Student: One arginine stands out in this site: it sits in a target loop, paired with a binder aspartate yet close to a binder arginine. The target is a DUF1883 domain-containing protein from Amycolatopsis.

Its sequence is: MGIMVRWEPVVVDLGWLPRAATVRVRLDAVVNVRLLNAENVGPYRRRSAYRMVGGVATQRQLDIRVPSDGHWYIAVDTEGLTAGNFRVDVTVVS

The starting minibinder is: MYIYRVKAESKDGKKYTFFRLIDTELTKAEVIRDMKNPDDEDYKELVKSLKIISVEKIKPVEQ

Folding the sequences together gives this model.
Amino acid sequence: MGIMVRWEPVVVDLGWLPRAATVRVRLDAVVNVRLLNAENVGPYRRRSAYRMVGGVATQRQLDIRVPSDGHWYIAVDTEGLTAGNFRVDVTVVS
Amino acid sequence: MYIYRVKAESKDGKKYTFFRLIDTELTKAEVIRDMKNPDDEDYKELVKSLKIISVEKIKPVEQ
């Protein structure tokens, strides 16, 4: 095993969102984008089993539909990907 | 990583919230200038049509 790679996710509180709201993510690099409800943020940060919507963003834009009313979060991380600088814009239309 | 929450509104009253994740600290004016000059023409047209209501620096969720 070589050098341990540090992993530092960024989690953004989007607030309360209605079902079917669109979360539009625009980005300039290949990263993981995960939509998480409140109950899954803890497990995600602990690297336990968790549920999410989204995935590896390989294009400049990813649209994620909010699956249910609730308090939602976007997590951005580089797990399993090549590290690099990136910029991300998340848009919520209400 | 720095997070800027930008609230904006279209002429017809539709409300938008942008969360700008940027690796450099910017002033509010710099955030607005940055978001109005994107490399995507469709996104550029949308943002130009919006009235910026507020720009706030927010912290990432911790623990």

Tutor: Every structure and outcome here is a computed prediction, with no laboratory measurement behind it. The binder's second strand pairs with the target's backbone at V88, V90 and V92, and its tail lies against target V11.

Student: The first step is E62->N, where the binder's tail only grazes target R45. What happens?

Tutor: Predicted affinity holds steady, and the starting design remains the current lead. Asparagine also just brushes R45, so the charge probably matters little.

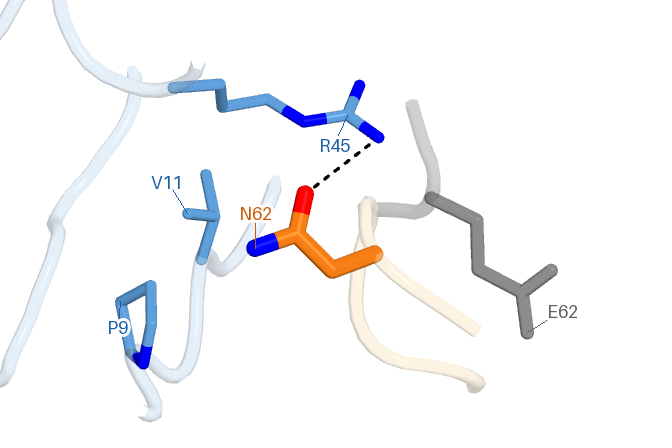
E62->N is shown with the old side chain gray, the new one orange, and target P9, V11 and R45 blue. Here and below, any dashes link polar atoms that lie close in one sampled model; some don't hold up in repeat predictions, and the text doesn't count them.

Student: And L21->K? This strand leucine rests against target V12 and V88 and shares a backbone hydrogen bond with V88.

Tutor: The design is predicted to bind about as well, so leucine stays. Lysine trades those contacts for target V10, while binder R20 and Y43 loosen their hold on target D89. The contacts don't explain why this is tolerated.

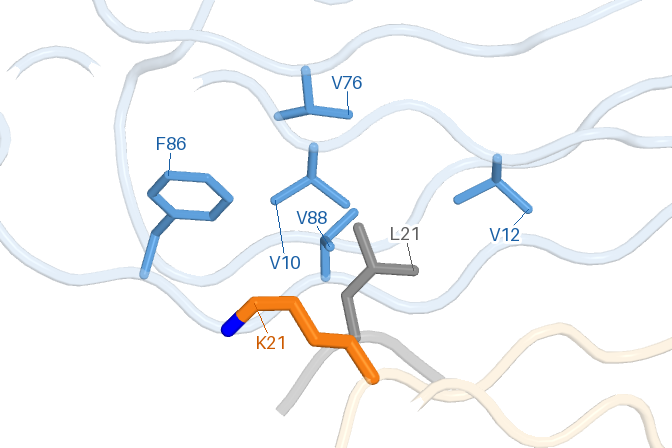
L21->K is shown with target V10, V12 and V88.

Student: Binder F19 nestles against target V12, L14 and V90, bonding to the V90 backbone. What does F19->Y do?

Tutor: The modelled interface is about as good, and the change isn't kept. Tyrosine makes the same contacts, presumably because it retains the ring.

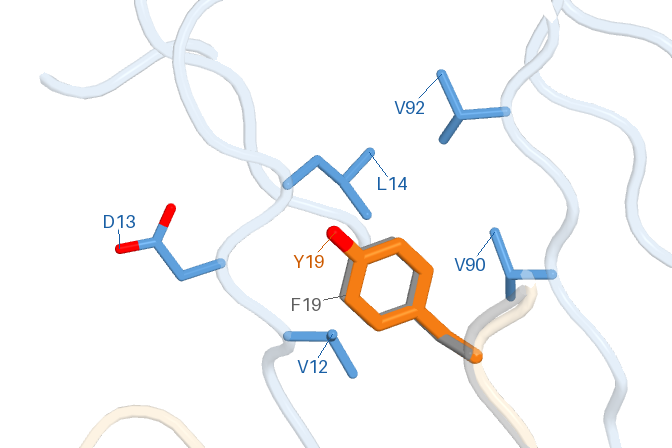
F19->Y is shown with target V12, L14 and V90.

Student: What about D39->Y, at a loop residue that forms a salt bridge with target R60?

Tutor: Predicted affinity hardly moves, so D39 stays. Tyrosine lies against R60 and hydrogen-bonds to it, perhaps an even trade for the charge pair.

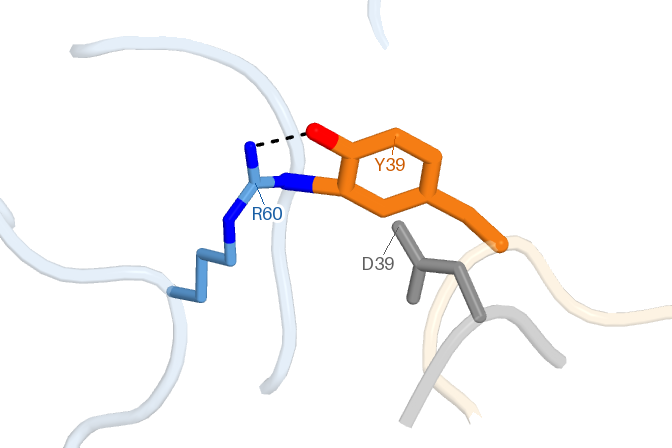
D39->Y is shown beside target R60.

Student: Q63->E alters the binder's last residue, which only skims target R45. Does it matter?

Tutor: The prediction is essentially unchanged, and Q63 remains. Glutamate also barely reaches R45, so the chain end may be too mobile for a salt bridge.

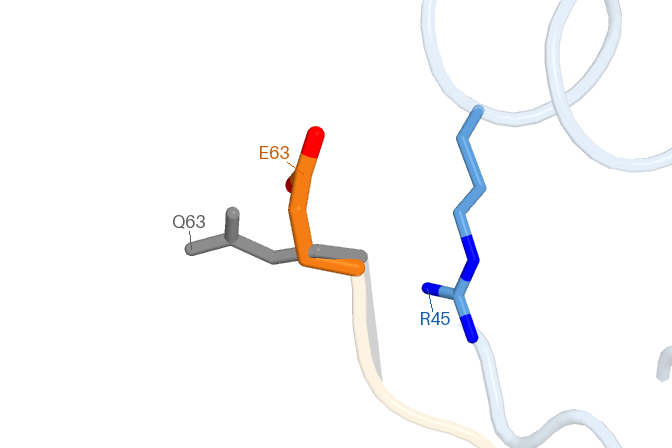
Q63->E is shown beside target R45.

Student: How does F19->L fare, replacing the ring against target V12, L14 and V90?

Tutor: It is predicted to bind far worse and is dropped. The binder can no longer be placed reliably, leaving no contacts to interpret. Leucine is hydrophobic too, so this patch probably needs a ring's size or flatness.

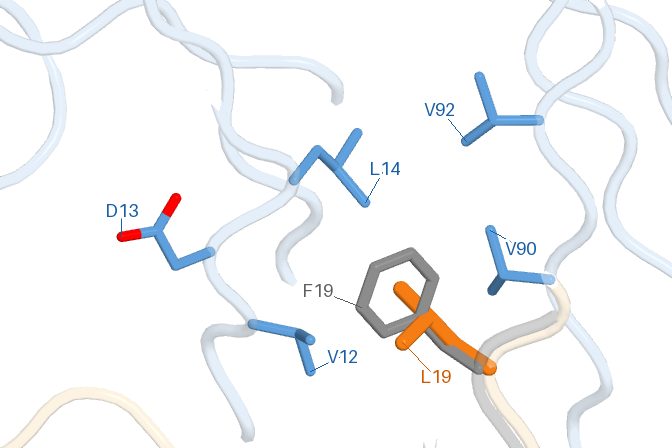
F19->L is shown with target V12, L14 and V90.

Student: And L21->R, at the leucine touching target V12 and V88?

Tutor: Predicted affinity decreases, so leucine stays. Like lysine, arginine shifts to target V10, gives up the backbone bond and disturbs the contacts with target D89. Charge may suit this nonpolar spot poorly, but that doesn't explain why only arginine is penalized.

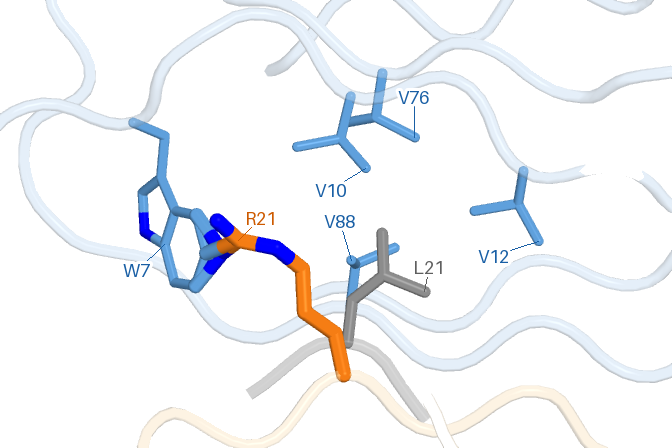
L21->R is shown with target V10, V12 and V88.

Student: Next is V61->E. This tail valine touches target V11, D13 and Y73, and its backbone hydrogen-bonds to target V11 and R45.

Tutor: The modelled interface improves, making this the current lead. Glutamate keeps those bonds and still touches V11 and Y73. It also puts negative charge near D13, which should repel, so the gain has no evident cause.

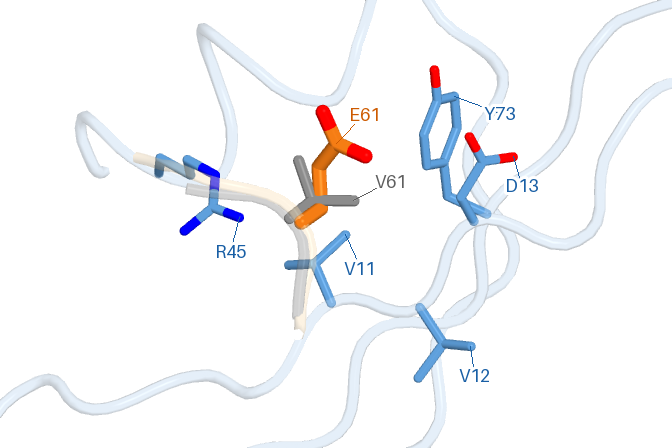
V61->E is shown with target V11, D13, R45 and Y73.

Student: With E61 in the binder, what does F19->Y do at the patch of target V12, L14 and V90?

Tutor: Predicted affinity decreases sharply, and F19 stays. Tyrosine preserves the local contacts, though binder K14 loses touch with target V93. That hardly explains so large a drop; tolerance of the hydroxyl may depend on the rest of the binder.

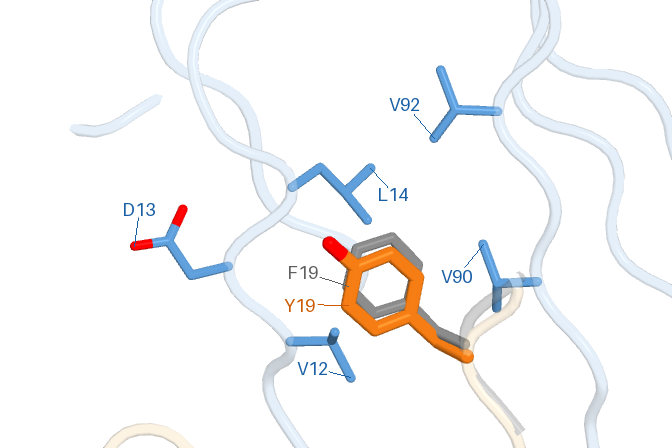
F19->Y is shown amid target V12, L14, V90 and V92.

Student: What about D23->F? This loop aspartate makes only glancing contact with target N85 and F86.

Tutor: The design is predicted to bind better and becomes the current lead. Phenylalanine settles against both, and binder I22 gains contact with target R87. The ring likely covers loop surface that a small, charged side chain cannot.

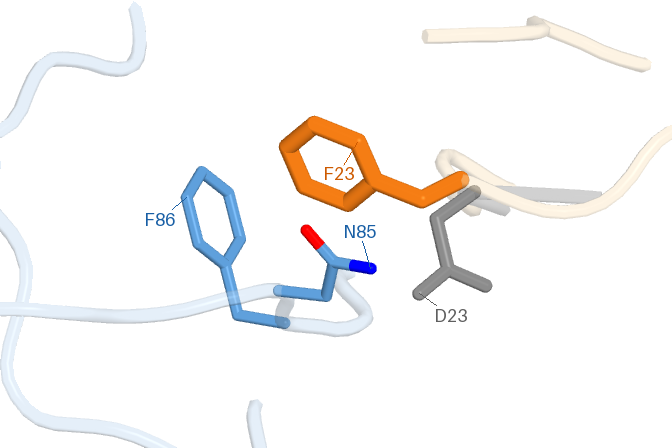
D23->F is shown with target N85 and F86.

Student: The next step combines E62->W and Q63->D, at tail residues that both merely brush target R45.

Tutor: The modelled interface deteriorates, and neither is kept. Tryptophan leans on target V11 and R45, while aspartate scarcely meets R45. Added contact evidently guarantees nothing, and neither change can be blamed alone.

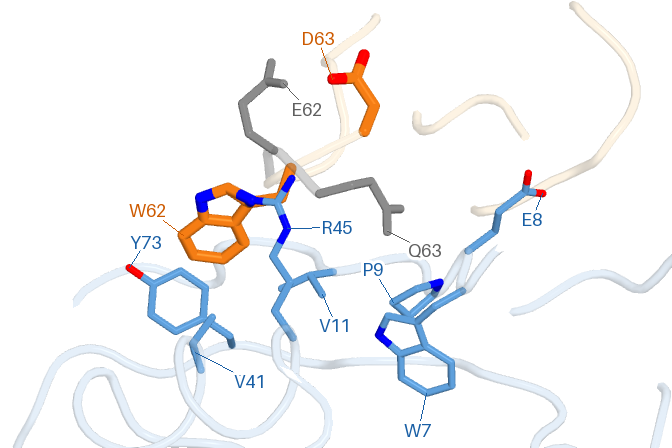
E62->W and Q63->D are shown with target V11, R45 and Y73.

Student: And D42->E with E61->V? Binder D42, in the second helix, has no lasting target contact. E61 touches target V11, D13 and Y73, with backbone bonds to V11 and R45.

Tutor: Predicted affinity increases, and both changes enter the current lead. E42 still has no steady partner. V61 keeps the contacts except the R45 bond, while binder I3 and D40 lose close packing with target V10 and R26, respectively. Relieving repulsion from D13 might help, but glutamate beat valine earlier, so the credit can't be assigned.

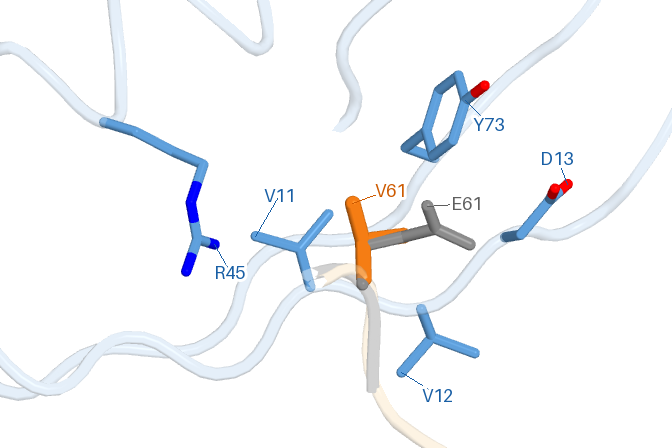
E61->V is shown with target V11, D13, R45 and Y73.

Student: What of F19->Y with K36->R? The ring sits on target V12, L14 and V90, while K36, in the binder's first helix, makes no stable contact.

Tutor: Predicted binding stays level, so neither is carried forward. Tyrosine keeps the ring's contacts, and arginine finds no regular partner. The hydroxyl seems tolerable in this setting.

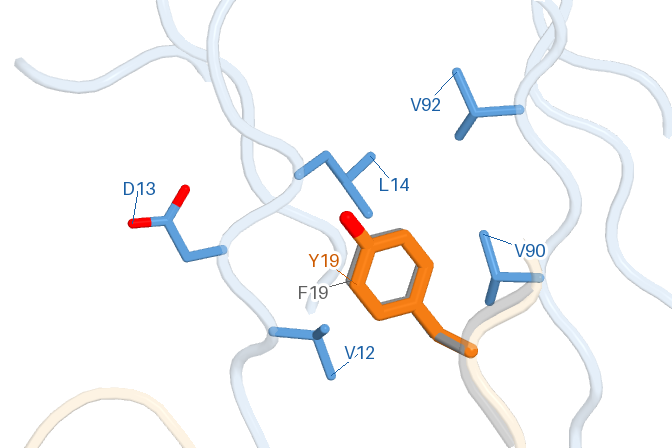
F19->Y is shown near target V12, L14 and V90.

Student: Binder Y43, in the second helix, lies against target R26 and D89 and hydrogen-bonds to D89. How does Y43->D do?

Tutor: It is predicted to bind worse, so tyrosine stays. Aspartate forms a salt bridge with R26 but loses D89. Binder R20 gains packing against target R87 and D89, and binder Q63 against target R45. Apparently none of this replaces tyrosine's bulk and hydrogen bond.

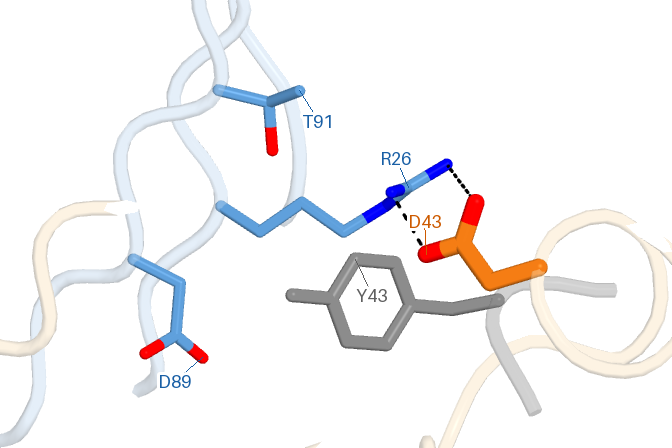
Y43->D is shown with target R26, D89 and T91.

Student: And T17->N, where the binder's strand pairs with the backbone of target V92?

Tutor: There is no real shift in predicted affinity, and T17 remains. Asparagine keeps the bond, probably because it involves only backbone atoms.

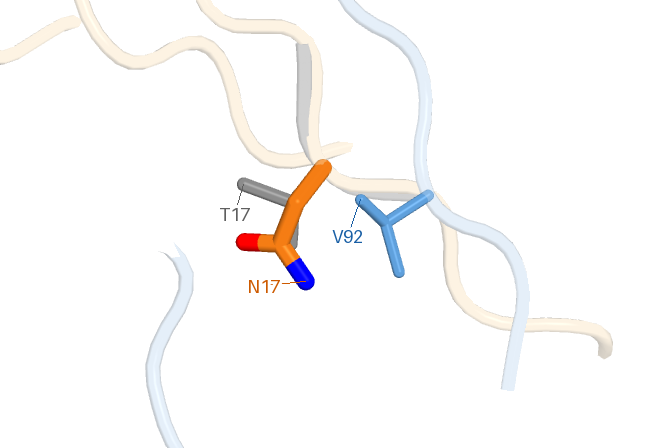
T17->N is shown beside target V92.

Student: What does F23->D do, replacing the ring against target N85 and F86?

Tutor: The modelled interface deteriorates greatly, so F23 stays. Aspartate holds no lasting contact, and binder I22 loses target R87. This reversal supports the idea that the ring anchors that end of the strand.

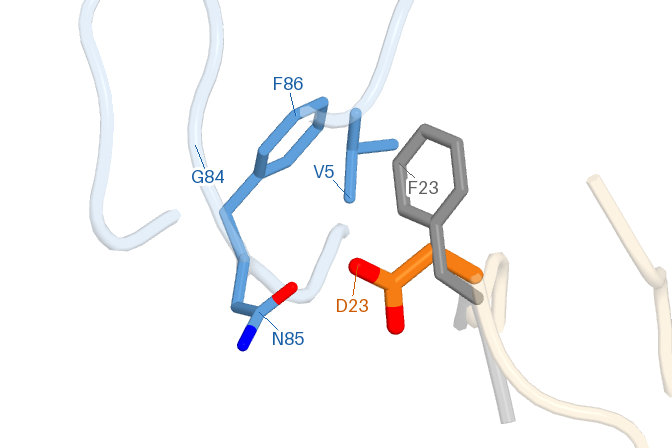
F23->D is shown with target G84, N85 and F86.

Student: Which design is best overall?

Tutor: The current lead, which is predicted to bind far better than the start, with a confidently modelled interface. It carries D23->F and D42->E, with position 61 back at valine.

Its sequence is: MYIYRVKAESKDGKKYTFFRLIFTELTKAEVIRDMKNPDDEEYKELVKSLKIISVEKIKPVEQ

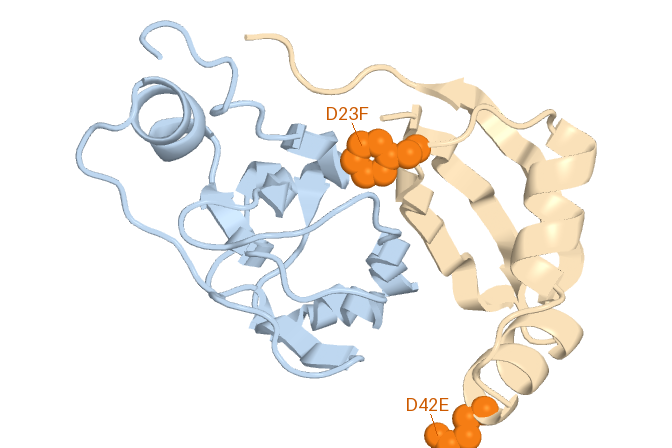
The final complex is shown with the target pale blue, the binder pale orange, and side chains that differ from the start as orange spheres.

Student: So what does this target want from a binder?

Tutor: The predictions favor a strand paired along target V88 to S94, supported by aromatic side chains. They prefer phenylalanine at binder position 19 over target V12, L14 and V90, phenylalanine at 23 against target N85 and F86, and tyrosine at 43 against target R26 and D89. The best design also keeps leucine at 21, a tail backbone bonded to target V11, and aspartates facing target R26 and R87.

They disfavor leucine at binder position 19, aspartate at 23 or 43, arginine at 21, and W62 combined with D63. Tyrosine at 19 is a risk with no predicted gain, while the single changes at 17, 39, 62 and 63 make little difference.